Q: What surface of the target, glutamyl-tRNA amidotransferase from Burkholderia, does this nanobody cover?

Target sequence: MKRSHTGPSRNYLRRDKRMQPHTKDSYRDPKRPTGDHVCEGCGAVCDAGRWTWSATALDGRQLECPACKRMRENVPAGELVLHGEYLRAHRSTILKLLEHQADLETSEHALERIMDIEKSAESLIVRTTGVHMVRRLGEALLRAHHGDLAINYRDGEDVLRAHWTRDEA

Starting nanobody: QVQLVESGGGLVQAGGSLRLSCAASGSISGFFLTGWYRQAPGKQRELVATITNRGSTSYADSVKGRFTISRDNAKNTVYLQMNSLKPEDTAVYYCRHVGYADLKLGPYWGQGTQVTVSS

Predicted starting complex, target first:
Amino acid sequence: MKRSHTGPSRNYLRRDKRMQPHTKDSYRDPKRPTGDHVCEGCGAVCDAGRWTWSATALDGRQLECPACKRMRENVPAGELVLHGEYLRAHRSTILKLLEHQADLETSEHALERIMDIEKSAESLIVRTTGVHMVRRLGEALLRAHHGDLAINYRDGEDVLRAHWTRDEA
Amino acid sequence: QVQLVESGGGLVQAGGSLRLSCAASGSISGFFLTGWYRQAPGKQRELVATITNRGSTSYADSVKGRFTISRDNAKNTVYLQMNSLKPEDTAVYYCRHVGYADLKLGPYWGQGTQVTVSS
Repeated sequence: MKRSHTGPSRNYLRRDKRMQPHTKDSYRDPKRPTGDHVCEGCGAVCDAGRWTWSATALDGRQLECPACKRMRENVPAGELVLHGEYLRAHRSTILKLLEHQADLETSEHALERIMDIEKSAESLIVRTTGVHMVRRLGEALLRAHHGDLAINYRDGEDVLRAHWTRDEA
Repeated sequence: QVQLVESGGGLVQAGGSLRLSCAASGSISGFFLTGWYRQAPGKQRELVATITNRGSTSYADSVKGRFTISRDNAKNTVYLQMNSLKPEDTAVYYCRHVGYADLKLGPYWGQGTQVTVSS
């Protein structure tokens, strides 16, 4: 089955329509810059509108990338809440899984990042600069630790929210 | 916690060679971009060489053909091989990693290692 515990999702929308708000995202649709640009905050390079981890020298023009802008302004694109007694009992292992998956996602897609993690006794709240990071982390939790994953997508919201829960230790 | 420790600096004659190492306390396979920077007294810190997690490299014009950056994931270490050294290469050399450590995205900096090239 290509979806196991994603929330109630219909295979019919743009596949993806629930993932693409109809409002223009000021963090993702600036005029495409010409030439090589380097983000002063993280060092990612923009070439033809595409941000990557390139080994470009610092002779490119400085331009803050959309992900660093979201981090500086504290404006996430995604939020994943982890909750339950299993999390309390397996916190260290789960944090390692999240980091490994974030490494993979960010290395492949420079604008997809974890911005912060808010910790409490029975929950973690992970905020991200991109929606694909939320999906990647949620699916990795399901594969490794099972539980239940719900993805909530509401019209007019600029943030993709997901909840992963597991109560059995 | 990631800790970066540079080593391999020292005093060397012009024309000589040094190999700098930047050892990380954890795996560097998730470090997307690593750079060597240098700062001479009274000057601004400048980028010398970069390497990505996929092995792509770039060099400042002043060191092209003389310096080589490389990484060894098994040893959690990035290297800067410096050949044909000149007095103007004298500086404190720093490594900088961009990647996650403890779920926090860098950059992370080392403390630096002194390189002095005598004529």

A: It covers a helix including Glu99, Asp103 and Ser107, a loop from Trp53 to Leu58, and patches around Gly43 and Ile114. All structures and outcomes here come from computation, not from measured binding. Residues are numbered sequentially along each chain, without an antibody scheme. Mutations are always in the nanobody, and each mutant is compared with the reference, the best design so far.

Q: Asn53 in CDR2 only grazes target Ser107. What does Asn53Phe do?

A: It is predicted to improve binding and becomes the reference. The ring packs against target Trp53 and Ser107, probably burying surface that the small polar side chain leaves open.

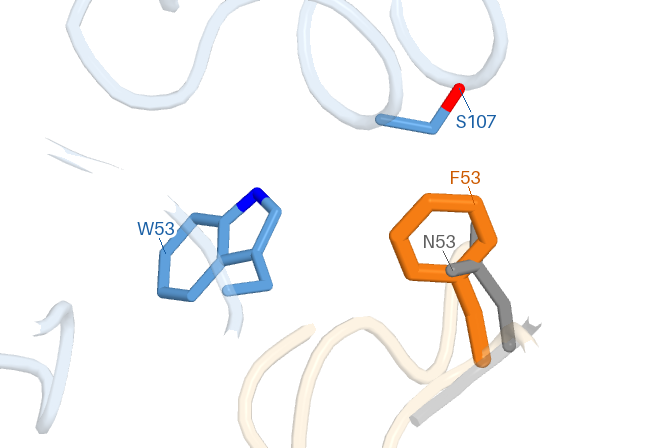
Asn53Phe beside target Trp53 and Ser107, with the old side chain gray, the new one orange and target residues blue. Throughout, dashed lines are the polar contacts of just the one model drawn; the text goes by what most predictions agree on, which may be fewer bonds.

Q: What about Phe53Tyr+Ser58Gly+Tyr100Asn? Ser58 hydrogen-bonds to the backbone of target Ala55, while Tyr100 in CDR3 lies against the helix and hydrogen-bonds to target Thr106 and Ile114.

A: This mutant is predicted to bind more weakly. Tyr53 adds a hydrogen bond to target Ser107, but Gly58 loses its own, and Asn100 keeps only a bond to target Asp103. Either loss could contribute.

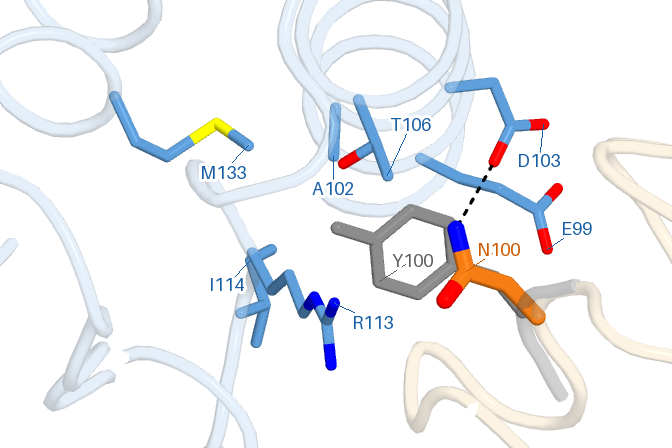
Tyr100Asn near target Asp103, Thr106 and Ile114.

Q: And Tyr100Ile alone, replacing that same hydrogen-bonding ring?

A: It is predicted to be severely damaging. Ile100 scarcely reaches target Asp103, and the nanobody shifts, losing contacts with target Gly43 and Trp53. A branched hydrocarbon with no hydrogen-bonding group seems ill-suited to this partly polar spot.

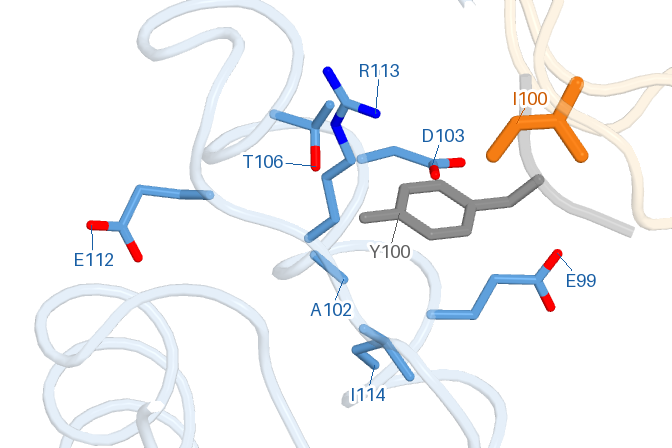
Tyr100Ile near target Asp103, Thr106 and Ile114.

Q: Leu33 rests on target Gly43, Arg96 bonds to the backbone of target Gly41, and Leu103 packs against target Leu98, Glu99, Ile114 and Ile117. How does Leu33Ile+Arg96Asn+Leu103Pro fare?

A: Binding is predicted to be greatly impaired. No reliable pose emerges, so new contacts are unknown. Proline may distort CDR3 and asparagine may lack arginine's reach, but the effects cannot be separated.

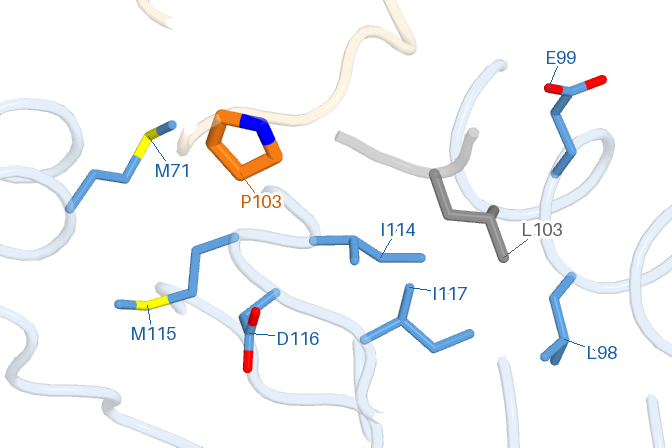
Leu103Pro, overlaid on the earlier pose, near target Leu98, Ile114 and Ile117.

Q: Ser56Ala+Val98Ala+Leu103Val also changes Leu103, along with Ser56, which brushes target Ala55, and Val98, which touches target Cys42 and Trp53. What happens?

A: The mutant is predicted to bind far more weakly, again without a trustworthy pose. Shortening two hydrophobic CDR3 side chains plausibly leaves gaps at the interface.

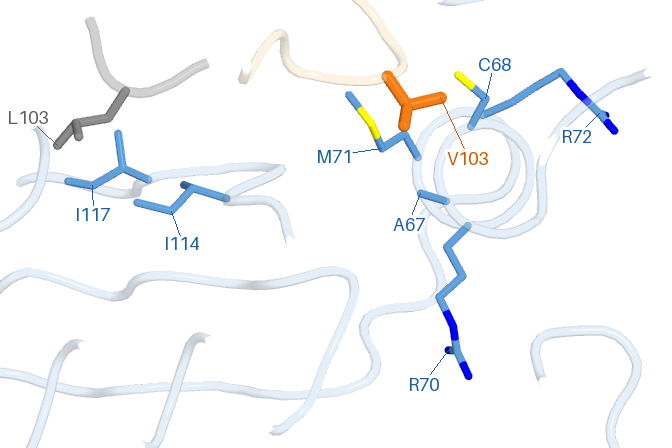
Leu103Val, overlaid on the earlier pose, near target Met71, Ile114 and Ile117.

Q: Arg54 skims target Ser107, Tyr100 sits on the helix, and Asp102 forms a salt bridge with target Lys119. What comes of Arg54Lys+Tyr100Asn+Asp102Gly?

A: The combination is predicted to be highly damaging. Lys54 finds no stable partner, Asn100 contacts only target Asp103, and the salt bridge disappears. Glycine may also loosen CDR3, though no single cause is established.

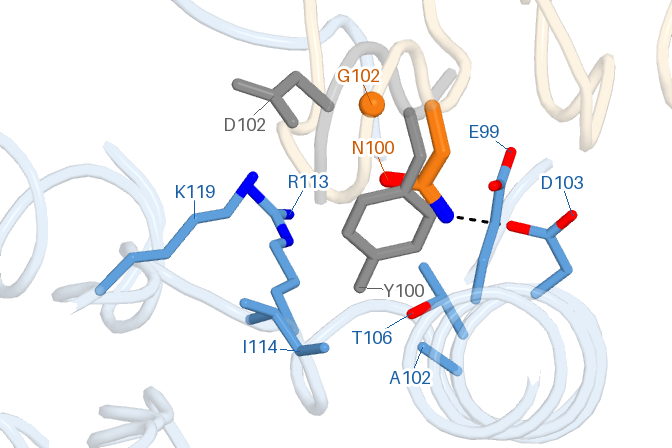
Tyr100Asn and Asp102Gly near target Asp103, Thr106 and Lys119.

Q: What about Gly30Phe+Leu105Phe+Pro107Val? Gly30 and Pro107 hardly touch target Asp103 and Gly41, respectively, and Leu105 leans on target Arg113.

A: These are predicted to be advantageous together, and all enter the reference. Phe105 reaches target Cys42, Trp53, Met71, Thr106 and Arg113, and its backbone bonds to that of target Ile114. Phe30 covers target Asp103, while Val107 stays peripheral. Filling the largely hydrophobic site around Phe105 is a likely contributor.

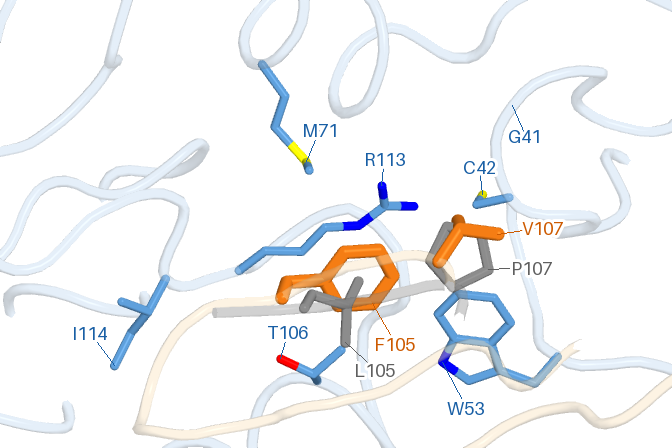
Leu105Phe and Pro107Val among target Gly41, Cys42, Trp53, Met71 and Arg113.

Q: Ser56 makes only glancing contact with target Ala55. What does Ser56Glu do?

A: It is predicted to be tolerated, with no clear gain, so the reference stays. Glu56 lies against target Ser54 and Ala55, which offer its charge no counterpart.

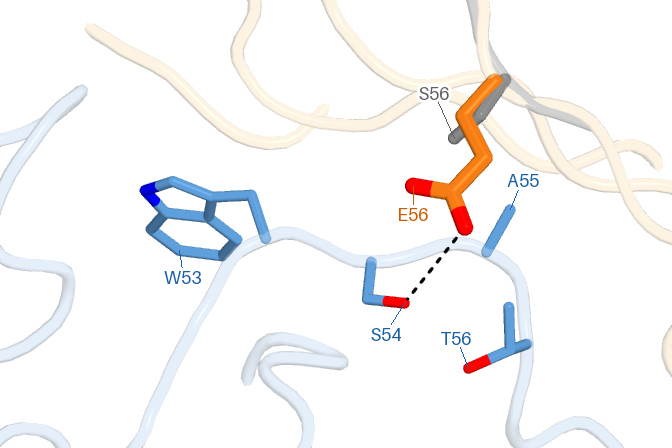
Ser56Glu beside target Ser54 and Ala55.

Q: Leu33 sits on target Gly43, Thr50 grazes target Ala55, and Phe105 fills the site by target Met71. How does Leu33Phe+Thr50Gln+Phe105Leu compare?

A: Much weaker binding is predicted. Phe33 adds target Trp53 and Gln50 reaches target Leu58, but Leu105 retains only target Arg113. The vacated site may outweigh those additions.

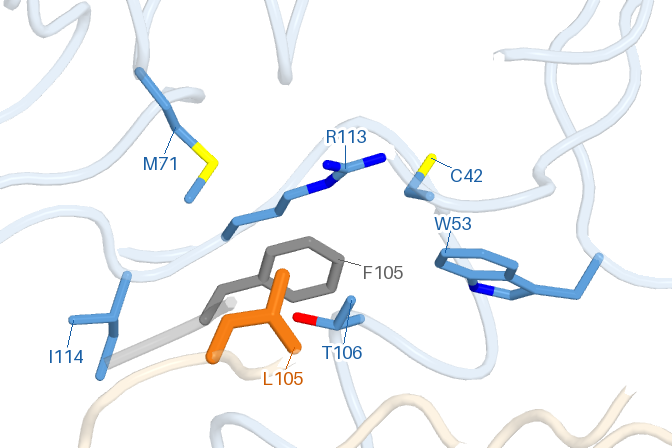
Phe105Leu near target Trp53, Met71 and Arg113.

Q: In this reference, Asp102 merely brushes target Ile117. What about Asp102Tyr?

A: Predicted binding is about unchanged, and the mutation is not kept. Tyrosine makes the same faint contact, suggesting that this position now contributes little.

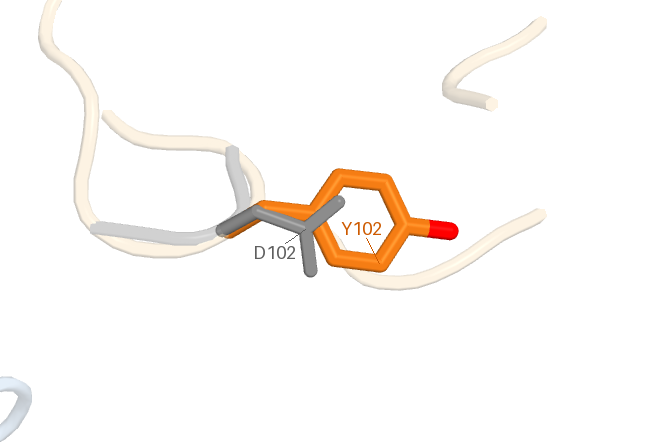
Asp102Tyr, with no target residue close enough to be shown.

Q: Phe32 packs against target Trp53, Thr106 and Ser107, Leu103 against target Leu95, Leu98, Glu99 and Ile117, and Phe105 beside target Met71. What does Phe32Ile+Leu103Phe+Phe105Leu do?

A: It is predicted to impair binding sharply. Ile32 and Phe103 keep their predecessors' partners, but Leu105 loses target Cys42, Met71 and the backbone bond. Nanobody Phe53 also leaves target Trp53, so the packing seems disturbed more widely.

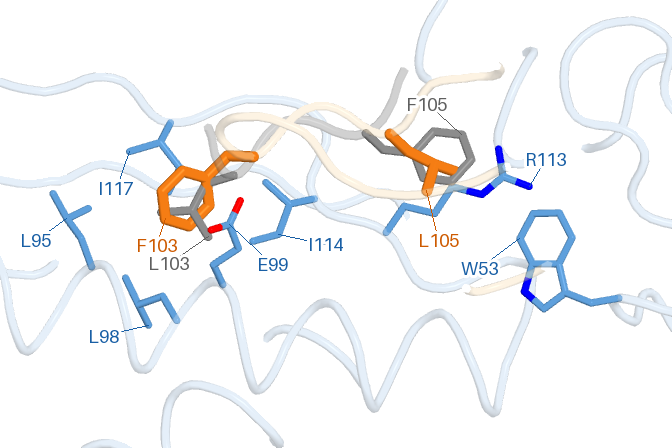
Leu103Phe and Phe105Leu near target Trp53, Leu98, Arg113 and Ile117.

Q: Thr52 lies against target Ser54 and Ala55. And Thr52Ile?

A: The swap is predicted to be neutral, leaving the reference in place. Ile52 keeps both contacts and adds target Trp53, apparently too little to matter.

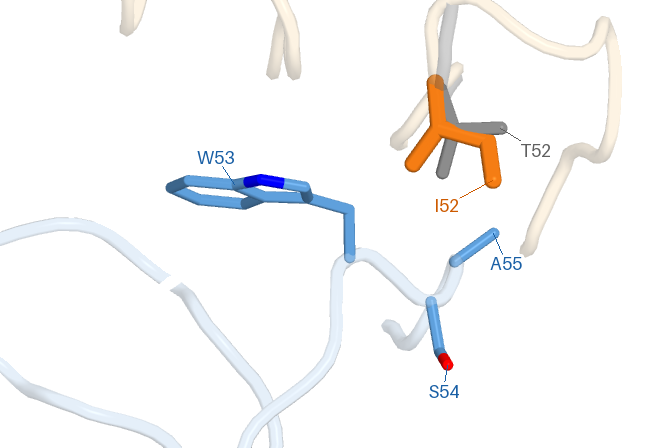
Thr52Ile beside target Trp53, Ser54 and Ala55.

Q: Ser29 hydrogen-bonds to target Glu99, while Phe32 and Phe105 both touch target Trp53 and Thr106. What happens with Ser29Phe+Phe32Ser+Phe105Leu?

A: This mutant is predicted to bind far more weakly. Neither Phe29 nor Ser32 holds a lasting contact, and Leu105 loses target Cys42, Trp53 and Met71. Removing both rings from around that tryptophan is a plausible cause.

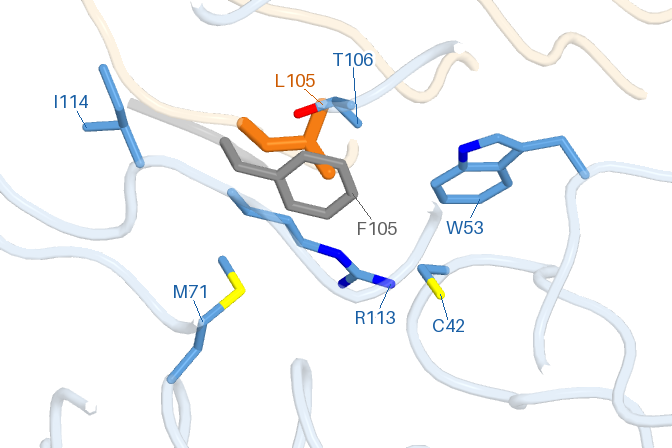
Phe105Leu near target Cys42, Trp53, Met71 and Thr106.

Q: Phe31 and Gly99 have no steady partners, while Tyr100 packs on target Ala102 and bonds to target Thr106 and Ile114. What about Phe31Val+Gly99Ala+Tyr100Asn?

A: It is predicted to bind more tightly and becomes the reference. Val31 and Ala99 stay off the target. Asn100 and Ser29 hydrogen-bond to target Asp103, Phe30 gains target Ser107, and Lys104 gains target Asp116. The contacts do not fully explain why asparagine fares differently here. Perhaps Phe105 makes the tyrosine dispensable, or the accompanying mutations reshape the loops.

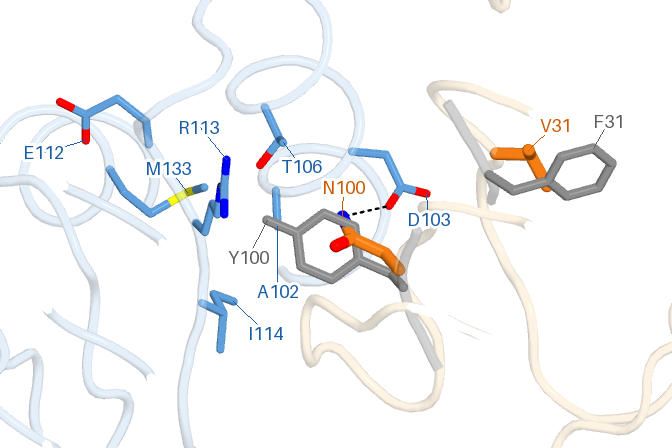
Tyr100Asn and Phe31Val, with target Asp103, Thr106 and Ile114.

Q: Val107 lightly touches target Gly41 and Cys42. What does Val107Gln do?

A: It is predicted to be tolerated without benefit, and is not adopted. Gln107 bonds to the backbone of target Gly41, but Lys104 trades target Asp116 and Ile117 for target Met115, possibly offsetting any gain.

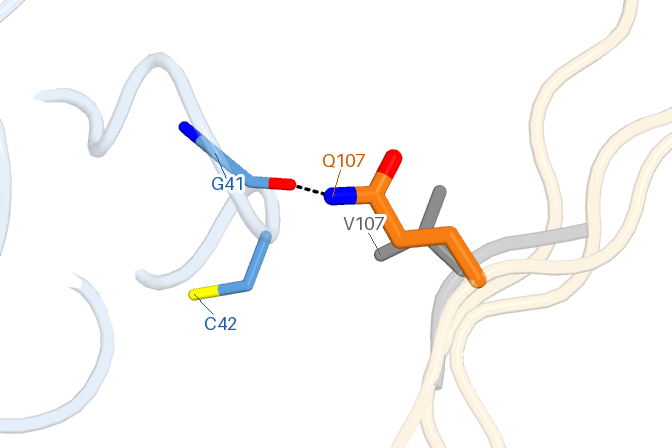
Val107Gln beside target Gly41 and Cys42.

Q: Ser29 touches target Glu99 and bonds to target Asp103. How does Ser29Asp fare?

A: Binding is predicted to stay much the same, so serine remains. Asp29 sits near both acidic residues, and the contacts do not show why the like charges cost so little. Exposure to water may soften the repulsion.

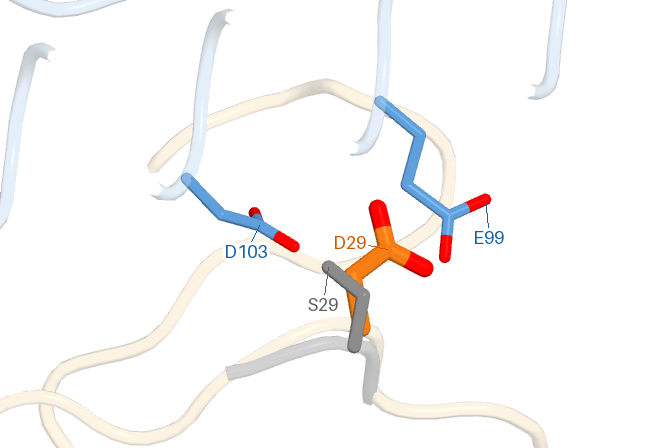
Ser29Asp near target Glu99 and Asp103.

Q: Which design is best overall?

A: It carries Gly30Phe+Phe31Val+Asn53Phe+Gly99Ala+Tyr100Asn+Leu105Phe+Pro107Val and is predicted to bind far more tightly than the start, with a confidently modelled interface.

Final nanobody: QVQLVESGGGLVQAGGSLRLSCAASGSISFVFLTGWYRQAPGKQRELVATITFRGSTSYADSVKGRFTISRDNAKNTVYLQMNSLKPEDTAVYYCRHVANADLKFGVYWGQGTQVTVSS

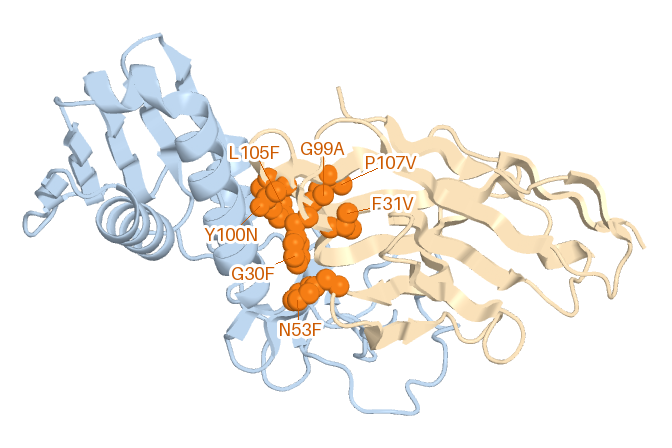
The final complex, with the target pale blue, the nanobody pale orange and side chains that differ from the start as orange spheres.

Q: What does this target want from a binder?

A: The predictions favor aromatic packing around target Trp53, supplied by nanobody Phe32, Phe53 and Phe105 and supported by Leu33 and Val98. Only Asn53Phe shows a gain on its own, although every mutant returning Phe105 to leucine is predicted to be much worse.

Along the target helix, they favor nanobody Leu103 against the hydrophobic patch by target Leu98 and Ile117, with Phe30 covering target Asp103. Nanobody position 100 seems to need a hydrogen-bonding side chain, either tyrosine or, in the right context, asparagine. Positions 29, 52, 56, 102 and 107 each accept the single substitution tried.

The predictions argue against isoleucine at nanobody position 100 and, on evidence from combined mutations only, against shrinking Phe32, Val98, Leu103 or Phe105.